The target is Toll-like receptor 3 from the rotifer Rotaria magnacalcarata, possibly a single domain of it; in vertebrates, this receptor senses double-stranded RNA. Every structure, contact and outcome below is a structure prediction model's reading of the interface, not a laboratory measurement.

Target sequence: MANLWSLSMLYLSNSKLTTLPVAIGKIKSLTCINLDNSTNICSIQSINGLPNLHMLSTLNCGITNILLNLPNICYLDMSNNRLTNLVGIKTLAQIQQIKEFASLRINNNTLADLPSVIYNITALVYLDIRNNLFSKSKLTKIVAEFKVSNPSLIFFY

Starting binder, a minibinder of 87 residues: MDEDVSLEEVADLLGEGHRYEPFVKGTRGRFRRLVRRFRKLYAKYQGKRFSEMSPEDQEELRRIYREFVELGEEMRREFEEEQREAA

This is the structural model for those sequences.
Amino acid sequence: MANLWSLSMLYLSNSKLTTLPVAIGKIKSLTCINLDNSTNICSIQSINGLPNLHMLSTLNCGITNILLNLPNICYLDMSNNRLTNLVGIKTLAQIQQIKEFASLRINNNTLADLPSVIYNITALVYLDIRNNLFSKSKLTKIVAEFKVSNPSLIFFY
Amino acid sequence: MDEDVSLEEVADLLGEGHRYEPFVKGTRGRFRRLVRRFRKLYAKYQGKRFSEMSPEDQEELRRIYREFVELGEEMRREFEEEQREAA
Repeated sequence: MANLWSLSMLYLSNSKLTTLPVAIGKIKSLTCINLDNSTNICSIQSINGLPNLHMLSTLNCGITNILLNLPNICYLDMSNNRLTNLVGIKTLAQIQQIKEFASLRINNNTLADLPSVIYNITALVYLDIRNNLFSKSKLTKIVAEFKVSNPSLIFFY
Repeated sequence: MDEDVSLEEVADLLGEGHRYEPFVKGTRGRFRRLVRRFRKLYAKYQGKRFSEMSPEDQEELRRIYREFVELGEEMRREFEEEQREAA
């Protein structure tokens, strides 16, 4: 029997699960979680605080809210969900600690604004905010902010 | 014949490779160097068409594109090998 406590990668794409088991949050060795297209999952709170998680993908999962603190996250894909805000995601502040690589995909949600901390994340390499509810005036302001704070950002809007 | 390459096409390849980057020790360094090369061009030409780039930068973008395509396959294979060994 494989030792789950040494598991580094968890692939549950196309799962019929409605929630992630609490036990997953106890697997401190996890570095990668992929839940893509697990359309019945509405909550991933069990993974909050995983100390070594570098990559989380929840593409097309139906998630409506998040309250996550992932101190070493480098790649976060939450595209094609139902997010209305990023207020509960402390991960953005933790991304500031990362030197070289941060990728954030939040396209195809219902966001209307971005938290101000995002402009200070110099490690942010890739950001996709397409297909949300940003007004044209809001987008103009966001683009102007990034042009000053992170001009080399690969930015889809 | 040399094809026009958009910054967006290369950025998509970068995004695909970044999913594997944390897990692929053999190819990670090459990927990170390629991303840094691309980010220089992106900062200079964001919002511009390929035809608006200098000839030297056009050639560099074509090289970067080809390298992302080749490296993306190597990274995916390395990732899949890691998955089999972990099982």

The site on the target is largely greasy and aromatic. M9, C32 and M55 lie towards one end, Y75, F101 and Y126 in the middle, and I154, F155 and F156 at the other end. Charged residues are scattered among them: D36, E100, R105 and R130. The starting binder has three helices. Helix 1 and helix 2 make most of the contacts, the loop between them places F23 against M9, C32 and M55, and helix 3 adds F79 against the target's Y11.

**H18L**

The swap H18L, midway along helix 1, greatly improves predicted binding, and L18 is carried forward. H18 packs on the target's Y75, F101 and S103. L18 keeps Y75 and S103 and trades F101 for Y126. A likely reason is that a nonpolar side chain suits this mostly aromatic patch better than the more polar histidine. The gain comes even though the binder's R39 loses a hydrogen bond to the backbone of L124.

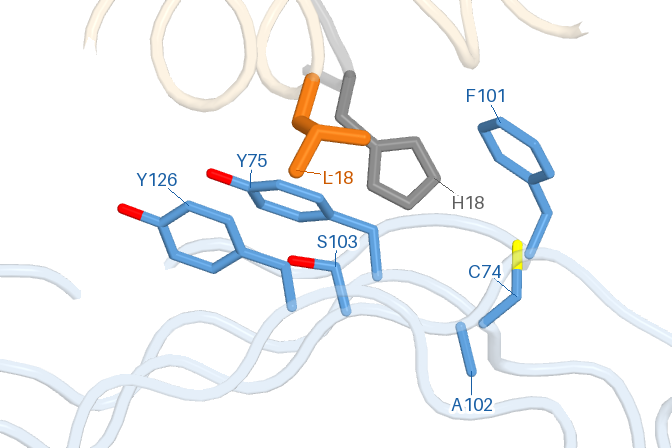
Close-up of H18L, with the old side chain in gray, the new one in orange and the target's C74, Y75, F101, A102, S103 and Y126 in blue. Only one of the repeated predictions is pictured each time, with dashes for its possible hydrogen bonds; the text goes by what most predictions agree on, which may be fewer bonds.

**Q46N**

With Q46N, in the loop after helix 2, predicted binding is unchanged, and the running best keeps Q46. That glutamine only grazes the target's P151 and F155, and the shorter asparagine has no lasting contact at all. Elsewhere, R19 gains a hydrogen bond to Y75, Y42 gains one to the backbone of F155, and Q83 packs on M9. Little was at stake at position 46 itself, which may be why the model sees no difference.

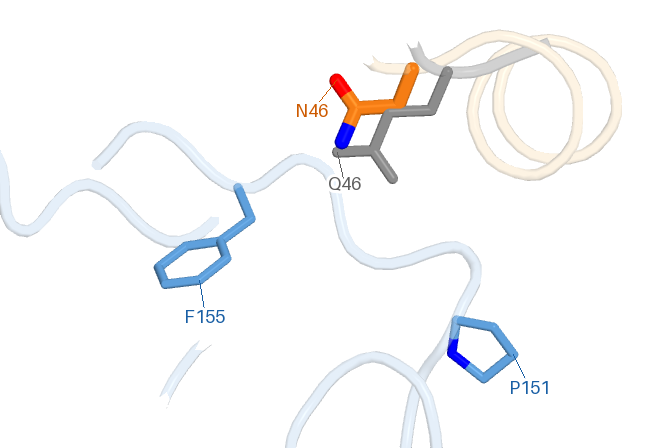
Close-up of Q46N, with the target's P151 and F155.

**D12F**

Swapping D12 for phenylalanine on helix 1 leaves the variant level with the running best, which stays as it was. D12 makes only slight contact with the target's F156, and F12 makes no steady contact. Y42 again picks up a hydrogen bond to the backbone of F155. An aromatic side chain presumably helps only where it can reach a partner, and here it finds none.

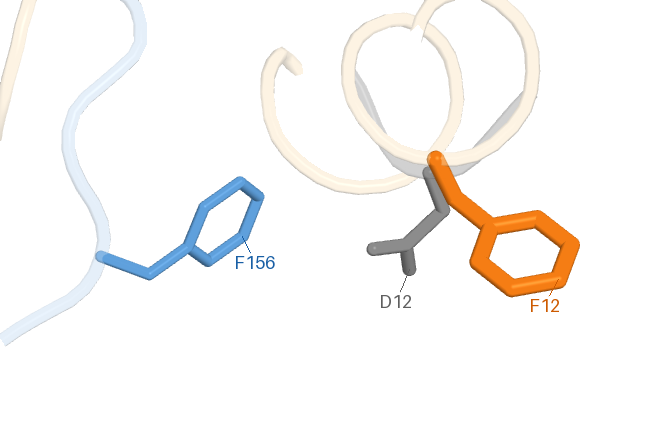
Close-up of D12F, with the target's F156.

**E16P and F31V**

This variant pairs E16P on helix 1 with F31V at the start of helix 2, and it ranks far lower, so neither swap is kept. E16 lightly touches the target's R105; P16 touches R105 and Y75 just as lightly. F31 has no steady contact in the running best, while V31 packs on F101. Around them, F23 loses M9, V35 loses F101 and R39 loses V125. D12 forms a salt bridge with R130 but also sits near the like-charged D128. Proline tends to disrupt a helix, which may explain the wider shifts, but the two swaps were not tried apart, so the blame cannot be divided.

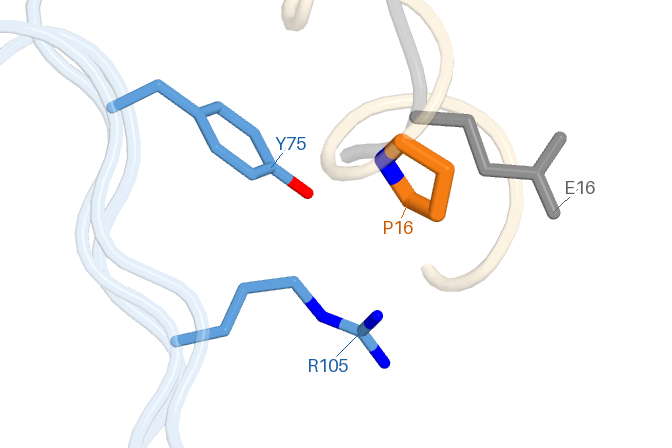
Close-up of E16P, with the old binder laid onto the new pose and the target's Y75 and R105 shown.

**R39F**

R39F, in the middle of helix 2, is expected to hurt badly, and R39 stays. In the running best, this arginine packs on the target's V125 and S152, hydrogen-bonds to N150 and S152, and also bonds to the backbone of S152. For F39 the model does not settle on a reliable placement, so its new contacts cannot be read. Phenylalanine cannot make the arginine's side-chain hydrogen bonds, and that loss is a plausible cause.

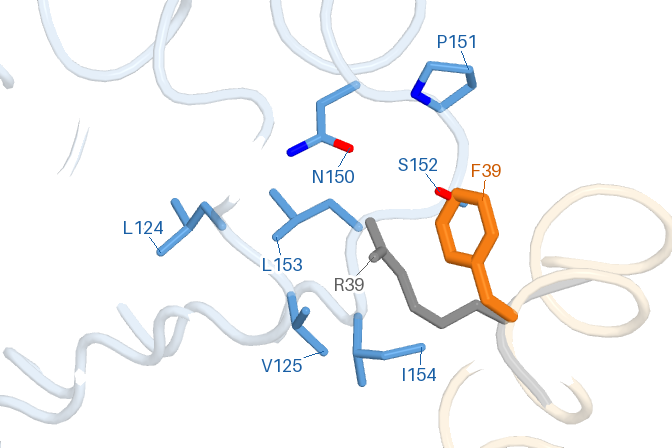
Close-up of R39F, with the variant laid onto the earlier design's pose and the target's L124, V125, N150, P151, S152, L153 and I154 shown.

**A11V**

The variant A11V, on helix 1, is less likely to bind, by the model, and A11 is retained. The alanine packs on the target's F156; the valine keeps that contact and adds I154. The contacts alone therefore do not explain the drop. One possibility is that the larger side chain crowds a tight spot.

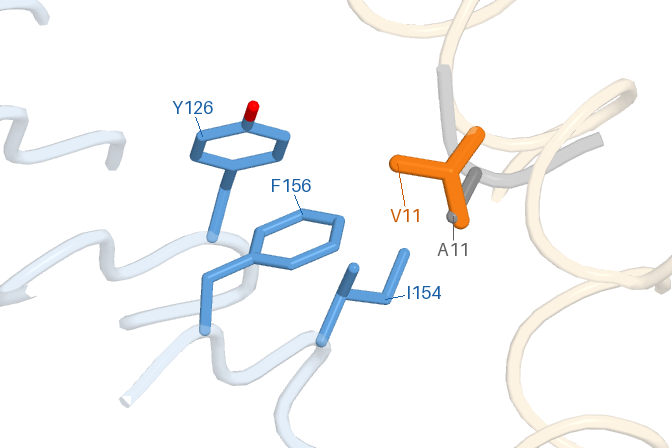
Close-up of A11V, with the target's Y126, I154 and F156.

**R39Y**

Position 39 again, now with tyrosine: R39Y ranks lower, and the arginine remains in the running best. Y39 still packs on the target's V125 and S152 and adds I154, but the hydrogen bonds to N150 and S152 are gone. Nearby, Y42 loses L153 and A43 loses S152, while L18 gains F101 and R19 gains M55. As with phenylalanine, the missing polar contacts are the likeliest reason, since the packing is largely preserved.

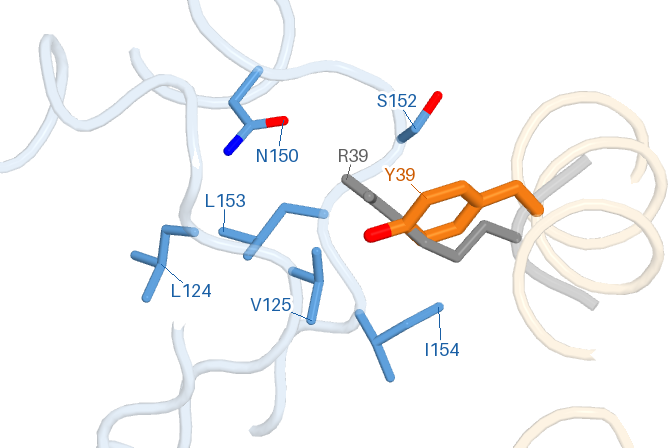
Close-up of R39Y, with the target's L124, V125, N150, S152, L153 and I154.

**G15N**

G15N, on helix 1, improves predicted binding, and N15 joins L18 in the running best. G15 offers only a backbone hydrogen bond to the target's R105. N15 gives that up, but its side chain hydrogen-bonds to S103 and packs on Y126. L18 moves from Y126 to F101, F23 gains H54, and Y42 gains a hydrogen bond to the backbone of F155, while R19 loses its salt bridge with D36. A small polar side chain probably suits the polar S103 beside an aromatic ring.

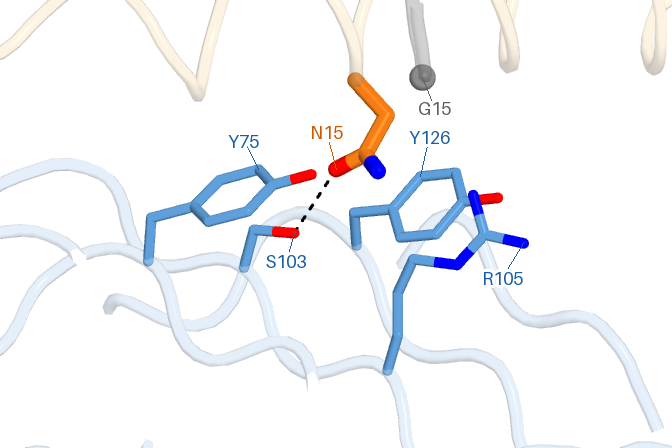
Close-up of G15N, with the target's Y75, S103, R105 and Y126.

**E80R and Q83M**

Two swaps on helix 3, E80R and Q83M, together make a variant that ranks higher, and both are carried forward. Neither E80 nor R80 has a steady target contact. Q83 packs on the target's M9, and M83 packs on both L7 and M9. F79 and A86 also gain L7, while F23 exchanges M9 for L7. A nonpolar methionine fits this greasy corner, but since the swaps came together, the gain cannot be assigned to either.

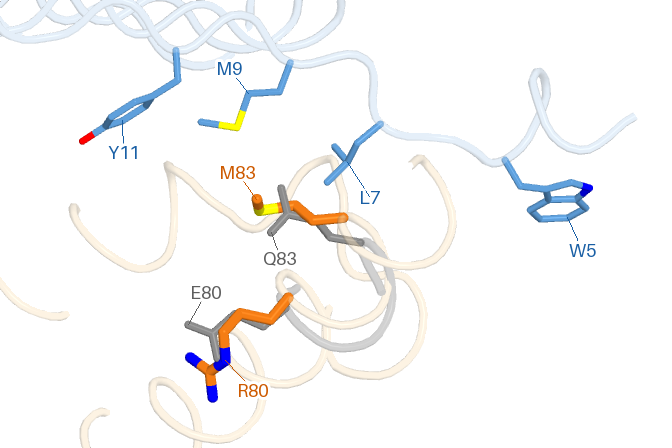
Close-up of Q83M and E80R, with the target's W5, L7, M9 and Y11.

**D12E**

For D12E, on helix 1, the model predicts no real change, and D12 stays. The aspartate barely meets the target's Y126, whereas the longer glutamate forms a salt bridge with R105 and a hydrogen bond to Y126. On paper that is a richer set of contacts, yet the ranking does not move, and the contacts do not say why.

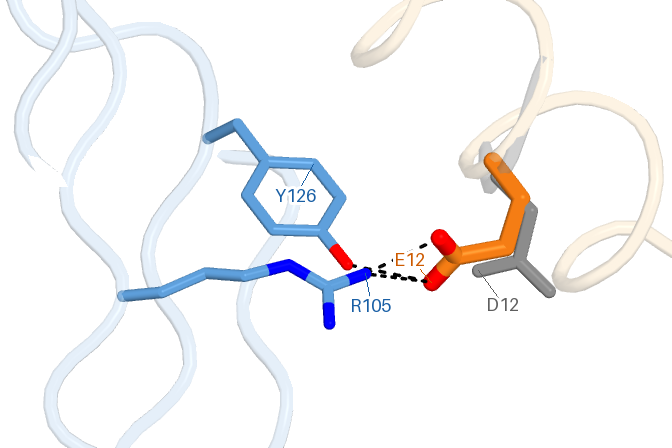
Close-up of D12E, with the target's R105 and Y126.

**E21P**

E21P, near the end of helix 1, reduces predicted binding and is not adopted. E21 only brushes the target's F101, while P21 packs on C32 and H54, and the backbones of L18 and Y20 gain hydrogen bonds to H54. Against that, L18 loses Y75, P22 loses C74 and F23 loses L7. The new contacts may not repay the disturbance to these neighbors.

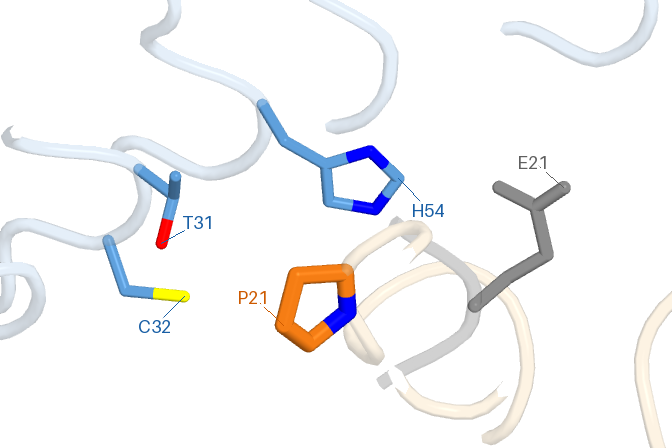
Close-up of E21P, with the old binder laid onto the new pose and the target's T31, C32 and H54 shown.

**M83A**

Cutting the helix 3 methionine back with M83A leaves predicted binding about where it was, and M83 remains. M83 packs on the target's L7 and M9; the much smaller alanine just grazes them. The methionine's own packing therefore seems to count for little here, which leaves the source of the earlier paired gain open.

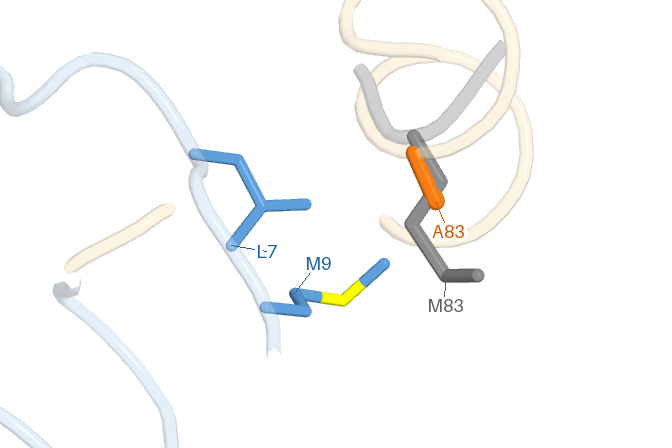
Close-up of M83A, with the target's L7 and M9.

**F79S**

F79S, also on helix 3, is expected to hurt, and the running best keeps F79. The phenylalanine packs on the target's L7 and M9, while the serine has no steady contact. F23, M83 and A86 all lose L7 as well. Serine is small and polar, so it probably cannot fill the greasy space the aromatic ring occupied.

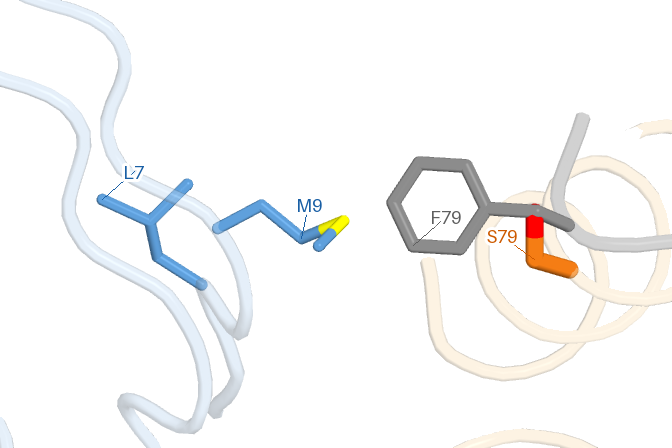
Close-up of F79S, with the target's L7 and M9.

**L18Y**

The variant L18Y returns to helix 1 and ranks level with the running best, so L18 stays. The leucine packs on the target's Y75, F101, S103 and V125. Y18 holds S103 and V125, gains A102, and gives up Y75 and F101. L14 gains V125, but F23 loses L7, and R32 and V35 lose F101. Tyrosine is large and aromatic enough to pack here too, which may offset what is lost.

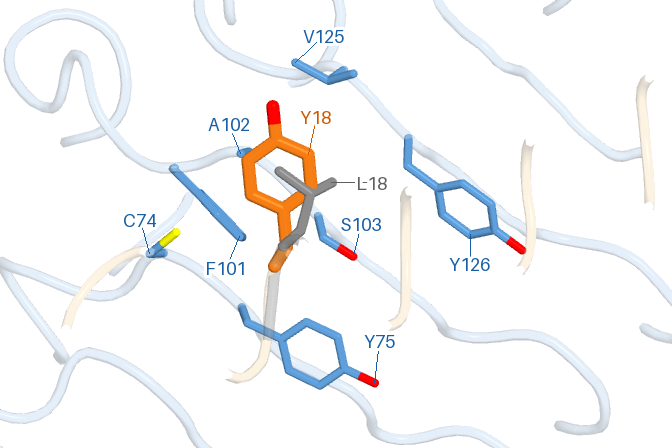
Close-up of L18Y, with the target's C74, Y75, F101, A102, S103, V125 and Y126.

**F23L**

F23L, in the loop between helices 1 and 2, makes predicted binding worse, and F23 is kept. The phenylalanine packs on the target's L7, T31, C32, H54 and M55; the leucine holds only T31, C32 and H54. F79, M83 and A86 also lose L7. R32 gains a salt bridge with E100, evidently not enough to compensate. The smaller, non-aromatic side chain likely fills this pocket less well.

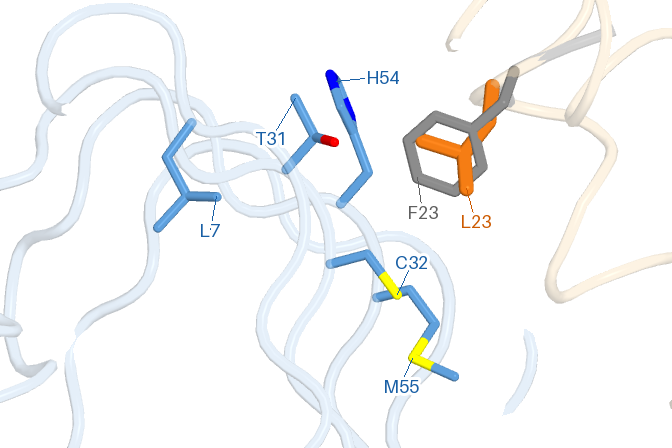
Close-up of F23L, with the target's L7, T31, C32, H54 and M55.

**The best design**

The overall best is the starting binder with H18L, G15N, E80R and Q83M, and the model ranks it far above the start.

Best design: MDEDVSLEEVADLLNEGLRYEPFVKGTRGRFRRLVRRFRKLYAKYQGKRFSEMSPEDQEELRRIYREFVELGEEMRREFREEMREAA

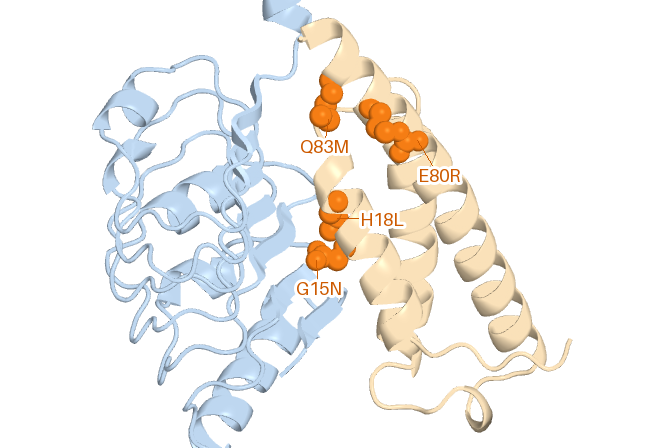
The whole complex, with the target in pale blue, the binder in pale orange and the side chains that differ from the start as orange spheres.

**What this target wants from a binder**

The predictions favor a binder that covers the greasy, aromatic surface and places a few polar groups precisely. Position 18, facing Y75, F101 and S103, favors leucine over histidine, with tyrosine about as good. Position 23 wants the full size of phenylalanine among L7, C32, H54 and M55, and position 79 wants an aromatic rather than a small polar side chain against L7 and M9. Position 39 calls for arginine, whose hydrogen bonds to N150 and S152 neither phenylalanine nor tyrosine replaces. At position 15, asparagine is preferred to glycine, next to S103 and Y126. Position 11 is best left as small alanine against F156.

Positions 12 and 46 tolerate change, and so does 83, at least from methionine to alanine. The benefit of E80R with Q83M is predicted only for the pair. R36 with E100, R19 with D36, and F38 and Y42 near I154 also belong to the final interface, but no swap tested them.

The predictions advise against proline at position 21 and, less certainly because it came with F31V, at position 16. They also caution against counting contacts: A11V and D12E both gained some without ranking higher.